# Side-chain chemistry at a nanobody interface with an ABM domain

The target is a bacterial ABM domain-containing protein.

Target sequence: MSIWVILKSQVKSEKYDDLMGFLEKNLPRVRSFPGCFGVSVQRSSDDRTMLFQERWLSRSHHESYLESISQNGVMEALAGFLEKPPEILYLEDVDI

Starting nanobody, numbered sequentially along the chain: EVQLVESGGGLVQAGGSLRLSCVASGITIGRHRLAWYRQPPGNERDWVATIILDKTFYADSVKGRFTVSRDNAKNTLYLQMNSLEPEDTATYYCWDNDYNIWGQGTLVTVSS

Structure prediction before any mutation:
Amino acid sequence: MSIWVILKSQVKSEKYDDLMGFLEKNLPRVRSFPGCFGVSVQRSSDDRTMLFQERWLSRSHHESYLESISQNGVMEALAGFLEKPPEILYLEDVDI
Amino acid sequence: EVQLVESGGGLVQAGGSLRLSCVASGITIGRHRLAWYRQPPGNERDWVATIILDKTFYADSVKGRFTVSRDNAKNTLYLQMNSLEPEDTATYYCWDNDYNIWGQGTLVTVSS
Repeated sequence: MSIWVILKSQVKSEKYDDLMGFLEKNLPRVRSFPGCFGVSVQRSSDDRTMLFQERWLSRSHHESYLESISQNGVMEALAGFLEKPPEILYLEDVDI
Repeated sequence: EVQLVESGGGLVQAGGSLRLSCVASGITIGRHRLAWYRQPPGNERDWVATIILDKTFYADSVKGRFTVSRDNAKNTLYLQMNSLEPEDTATYYCWDNDYNIWGQGTLVTVSS
């Protein structure tokens, strides 16, 4: 079964607009990566918390994406907009 | 049973060094996303350093003074702390983001 991957991020003061520009260029890459079913992005009203809600075929597919961005500089670039690396949760649906 | 156990804390003079260890049992930390946090007395838990795959990231307050590393053969995460300041006084916790588990903490006290 496919899974949710939730990334919770804290955006550095004054970096929100730069992050938006970065995401516009880079989200298509994640959305087209093998095993990604979709990515939606939410923000808190003060622009300091950003949530990435992603649907992936499996945890292994998302881990392959992480490996890819660790090798091409995207992981470090993303981290530059954030107070710390995102918290990542791997979640399954609950049938209720 | 999965556990993380920190050690290496203690009392040290300002300017000194300590090396913290976080030993994992019940899991192999491998390439897990691992972090150090610290909780100063009477304050919230603050991020210190993170290791993701081969990349390391540091809070600005510790950059250049602290180094995070892991030794997969020993299933251990390390924090080397140099040039310690009184403001580094805190209980230090390791965190495995992949399993969302915390250690119990090790106290570091830096005296002037």

All structures and effects on binding described here are computed by a model, not measured.

## Contacts across the three CDRs

The first candidate applies R31K+K55I+W95H+N97I to the starting nanobody, our initial reference. Its Arg31 forms a salt bridge with target Glu67, while Lys55 pairs with target Glu76 and lies against Met75. In CDR3, Trp95 rests on target Glu87 and Asn97 hydrogen-bonds to the backbone of Ile88. Predicted affinity decreases sharply. The model cannot place this candidate reliably, so no single edit can be blamed.

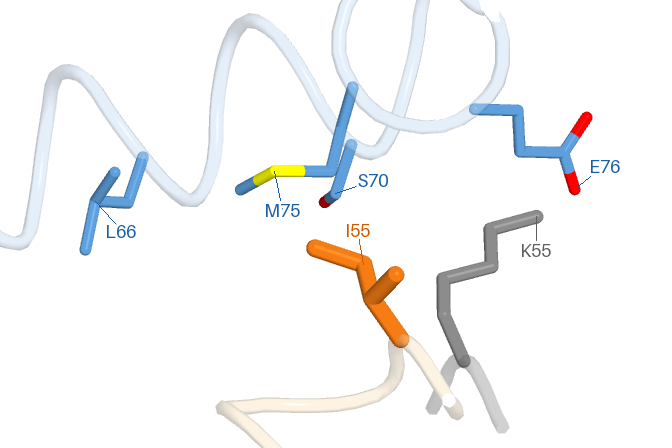
K55I is shown near target Leu66, Ser70, Met75 and Glu76, with the old side chain gray, the new one orange and target residues blue. Only one of the repeated predictions is pictured each time, with dashes for its possible hydrogen bonds; the text goes by what most predictions agree on, which may be fewer bonds.

R31K+I52L+W95R+N97W revisits three of those positions and adds Ile52, which sits in CDR2 against target Met75 and Pro85. Predicted binding is much weaker, again without a dependable bound structure. Both candidates so far replace Arg31 and Asn97, but neither separates their effects.

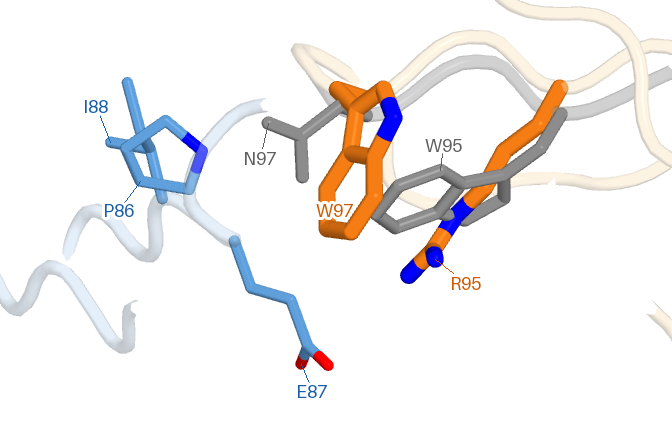
N97W and W95R are shown beside target Pro86, Glu87 and Ile88.

## CDR2 position 55 and CDR1 position 33

K55M alone changes the lysine that touches target Met75 and pairs with Glu76. The edit is predicted to diminish binding, and the reference stays. Methionine lies against target Ser70 and Met75 but cannot form a salt bridge, and binder Ile52 loses touch with Met75. In this setting, the new packing apparently does not repay those losses.

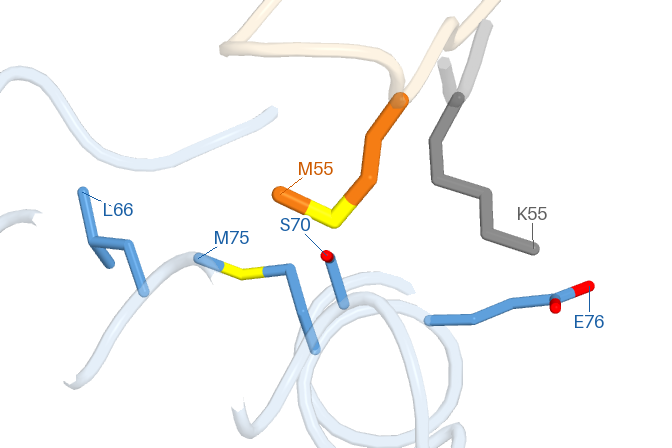
K55M is shown among target Leu66, Ser70, Met75 and Glu76.

R33Q replaces a CDR1 arginine that leans on target Ile88, close to the positive charge of target Arg59. Predicted affinity increases, and this candidate becomes the reference. Gln33 hydrogen-bonds to the backbone of target Pro86. A neutral amide probably suits the site because it offers a polar contact without bringing like charges together.

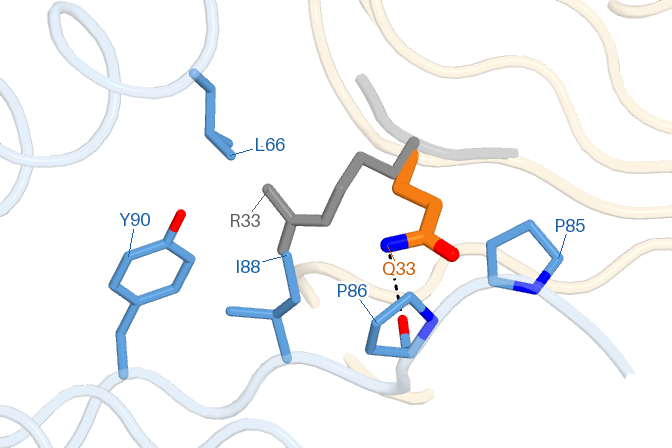
R33Q is shown with target Leu66, Pro85, Pro86, Ile88 and Tyr90.

## The CDR2 hydrophobic patch and its neighbors

R31T+Q33S+L53H+F57K alters the arginine paired with target Glu67, the glutamine bonded to Pro86, and two hydrophobic CDR2 residues. Leu53 touches target Leu66 and Glu67, while Phe57 covers Met75, Glu76, Ala79 and Pro85. The set is predicted to diminish binding greatly, and no trustworthy complex emerges. Putting a charge on that largely nonpolar patch could be costly, though any of the edits may contribute.

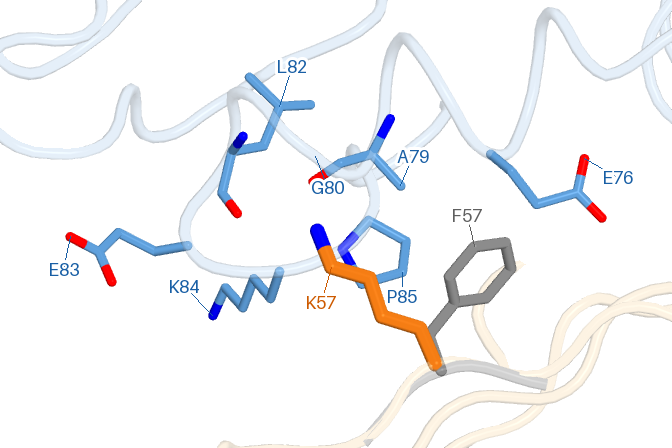
F57K, with the variant laid onto the earlier design's pose, is shown near target Glu76, Ala79, Lys84 and Pro85.

F57Y adds only a hydroxyl to the ring covering that patch. Predicted affinity decreases steeply. Tyrosine still reaches target Met75, Ala79 and Pro85, but no longer Glu76, and binder Ile52 slips off Met75. These modest shifts hardly explain so large an effect. The hydroxyl may lack room or a hydrogen-bonding partner.

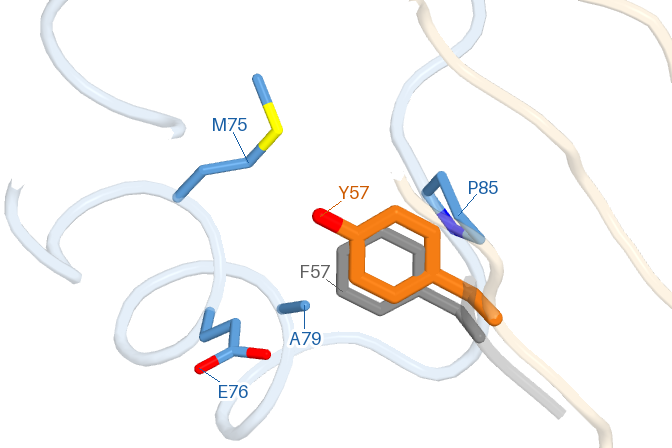
F57Y is shown against target Met75, Glu76, Ala79 and Pro85.

Next comes R31Q+L53F+N97I+D98G. In the reference, Arg31 pairs with target Glu67, Leu53 touches Leu66 and Glu67, Asn97 bonds to and rests on Ile88, and Asp98 forms a salt bridge with Arg59. Predicted binding is far weaker. Gln31 finds no lasting partner, Phe53 keeps the leucine's contacts, and Ile97 lies against target Glu87 and Ile88 without the hydrogen bond. Gly98 and binder His32 hydrogen-bond to target Arg59, the glycine through its backbone. The lost salt bridges are a plausible cause, although the edits cannot be separated.

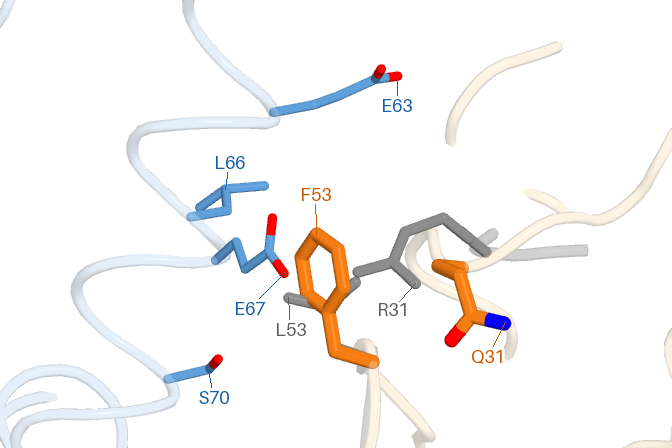
L53F and R31Q are shown facing target Glu63, Leu66, Glu67 and Ser70.

H32Q+L53I+F57Y+N97L changes His32, which only grazes target Arg59, along with Leu53 and Phe57 on the target's helical surface and Asn97 at Ile88. A large decrease in predicted affinity follows, and the binding geometry is uncertain. Since F57Y is very costly alone, this result says little about the other edits.

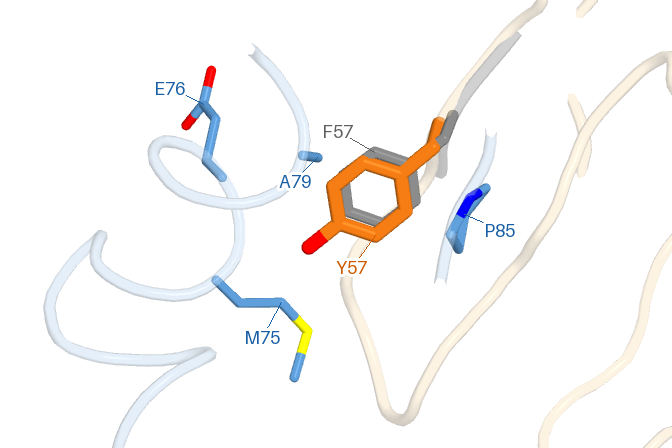
F57Y is shown near target Met75, Glu76, Ala79 and Pro85.

I52M+L53A+F57P+D98E replaces the CDR2 residues that touch target Leu66, Met75 and Pro85, and lengthens the acid paired with Arg59. Binding is predicted to be much weaker, with no reliable placement on the target. Alanine and proline offer less hydrophobic surface than the residues they replace, and proline may distort the backbone, but these remain guesses. The reference still carries only R33Q.

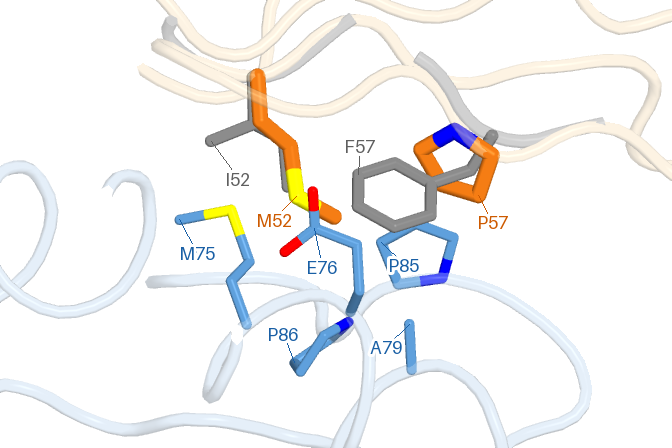
F57P and I52M, with the variant laid onto the earlier design's pose, are shown near target Met75, Ala79, Pro85 and Pro86.

## Partners of target Arg59 and Glu76

D98E by itself extends the CDR3 side chain that pairs with target Arg59. Predicted affinity is essentially unchanged, so the edit is not kept. Glu98 preserves the salt bridge, and binder Gln33 gains a bond to the backbone of target Ile88, while binder Ile52 and Leu53 give up some packing. Either acid seems adequate in this background.

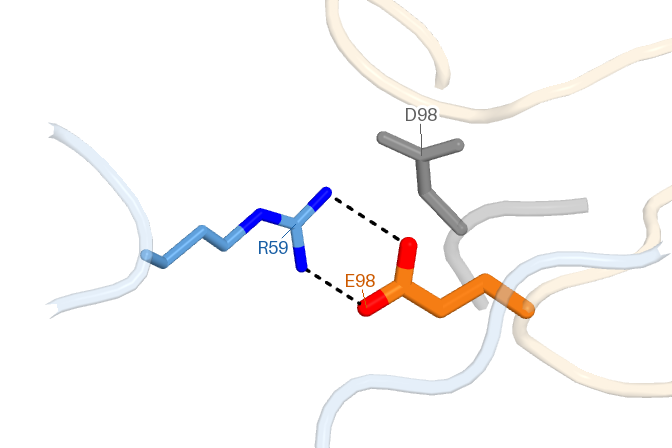
D98E is shown opposite target Arg59.

K55M returns, now alongside Gln33. Here Lys55 touches target Ser70, Met75 and Glu76 and forms its salt bridge with the last. The edit is predicted to boost binding and joins the reference. Met55 again lies against target Ser70 and Met75, and binder Ile52 and Leu53 lose some packing. This time, however, the backbone of binder Arg31 bonds to target Arg59, and Gln33 bonds to the backbone of target Ile88.

The two K55M candidates differ only at position 33. Perhaps removing the arginine lets CDR1 settle closer to the target, offsetting the lost salt bridge. An edit's effect can reverse when its background changes.

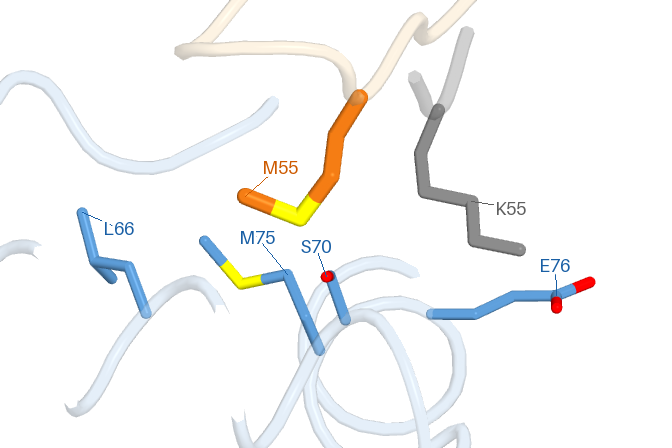
K55M is shown beside target Leu66, Ser70, Met75 and Glu76.

## CDR3 and CDR1 along the target's strand

In T28N+W95R+D98E+Y99F, the old Thr28 and Tyr99 have no persistent contact with the target, Trp95 rests on target Glu87, and Asp98 pairs with Arg59. Predicted binding is stronger, and all four edits are carried forward. Arg95 forms a salt bridge with target Glu87, despite sitting near Lys84. Glu98 holds target Arg59 and also lies against Tyr90, while Asn28 and Phe99 make no steady contact. Binder Gln33 and Asn97 lose their bonds to the backbone of target Ile88, and binder Arg31 comes near the like charge of target Arg59.

The new charge pair and added packing probably outweigh these costs, but this candidate cannot divide the credit. Notice that W95R also appeared in the second candidate: a poor combination does not rule out each of its members.

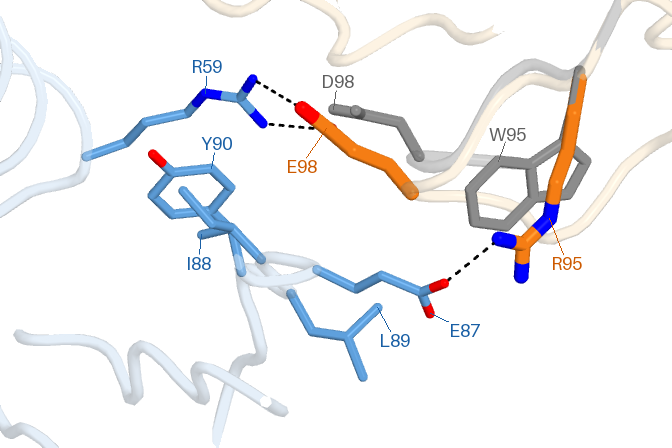
D98E and W95R are shown with target Arg59, Glu87, Ile88, Leu89 and Tyr90.

E98D shortens the acid that now reaches both target Arg59 and Tyr90. Predicted affinity decreases. Aspartate keeps the salt bridge but loses the tyrosine. This suggests that glutamate's extra methylene helps when it can reach Tyr90, which it did not do when D98E was tried alone with no gain.

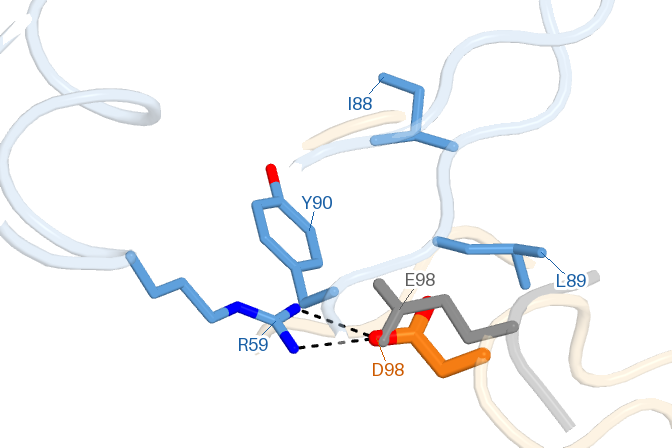
E98D is shown near target Arg59, Ile88, Leu89 and Tyr90.

Q33K puts a positive charge where glutamine bonds to the backbone of target Pro86. It is predicted to diminish binding severely. Lysine keeps that bond, but framework Tyr37 loses its hydrogen bond to target Lys84. New contacts from binder Met55 to target Leu66 and from binder Asn97 to target Glu87 evidently do not compensate. Both arginine and lysine fare worse than glutamine here, so positive charge is the likely problem, possibly because of target Arg59.

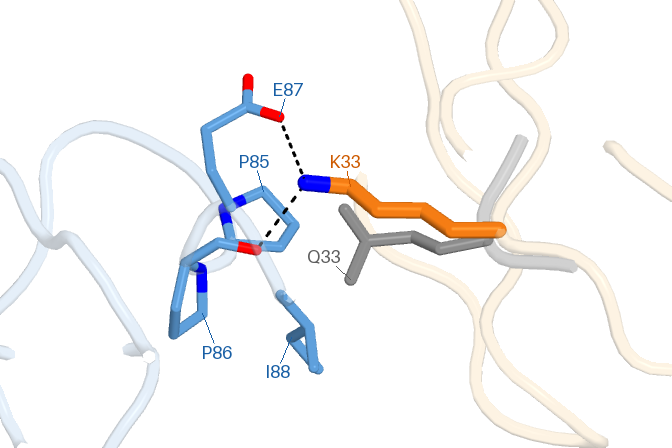
Q33K is shown alongside target Pro85, Pro86, Glu87 and Ile88.

R95K swaps the basic residue that pairs with target Glu87 and sits near Lys84. Predicted binding stays about the same, and the reference keeps arginine. Lysine preserves the salt bridge and avoids the close approach to target Lys84. The charge seems to matter more than the group that carries it.

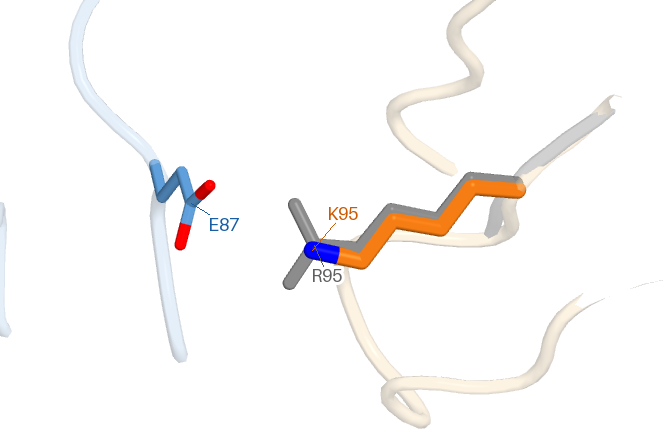
R95K is shown opposite target Glu87.

E98P replaces the glutamate that pairs with target Arg59 and touches Tyr90. Predicted binding is weaker, so glutamate stays. Pro98 rests on target Tyr90, their backbones share a hydrogen bond, and binder Gln33 gains contact with target Ile88. However, the salt bridge disappears, as do the bond from binder Arg31 to target Arg59 and the contact of binder Phe57 with target Met75. Packing on the strand appears to be an incomplete substitute for engaging Arg59.

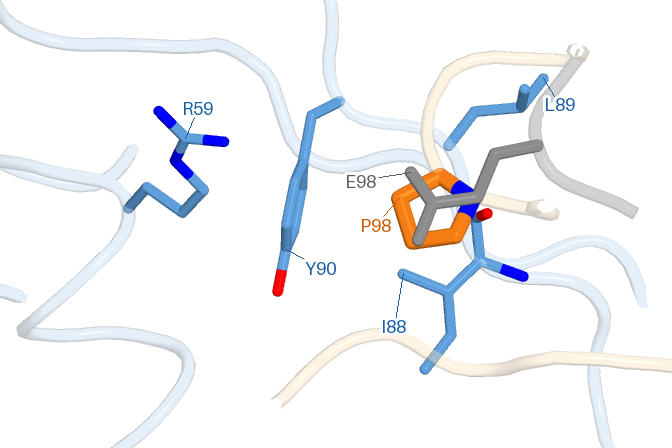
E98P is shown with target Arg59, Ile88, Leu89 and Tyr90.

## The assembled interface

The best design carries T28N+R33Q+K55M+W95R+D98E+Y99F. Its predicted binding is far stronger than that of the starting nanobody, and its interface is modelled with confidence.

Final sequence: EVQLVESGGGLVQAGGSLRLSCVASGINIGRHQLAWYRQPPGNERDWVATIILDMTFYADSVKGRFTVSRDNAKNTLYLQMNSLEPEDTATYYCRDNEFNIWGQGTLVTVSS

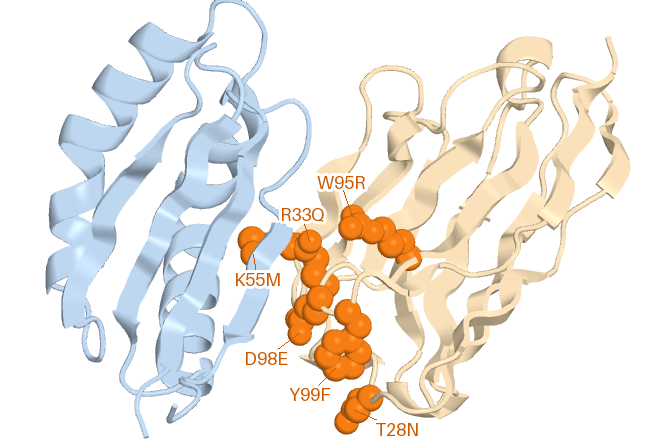
The whole final complex is shown with the target pale blue, the binder pale orange and the side chains that differ from the start as orange spheres.

## What the predictions favor against this target

Around the target's strand, the predictions favor complementary charges. Binder position 95 takes arginine or lysine equally well opposite target Glu87. Position 98 favors an acid for target Arg59, preferably glutamate when it can also reach Tyr90. Position 33 favors neutral glutamine, bonded to the backbone of target Pro86.

Along the helical surface, they favor hydrophobic side chains: Phe57 over target Met75, Ala79 and Pro85, Leu53 against target Leu66, and Met55 against target Ser70 and Met75. The methionine helps with glutamine at position 33, but not with arginine there.

Other contacts are retained without being tested individually. Binder Arg31 ends up paired with target Glu63 and bonded through its backbone to Arg59, while binder Tyr37, Trp47 and Thr50 hold the target loop at Lys84 and Pro85. Asn28 and Phe99 have no demonstrated role.

The predictions argue against a positive charge at binder position 33, tyrosine at 57, and giving up the acid at 98. They also suggest caution in replacing several contact residues at once, especially across CDR2, since most such candidates lose a well-defined bound structure.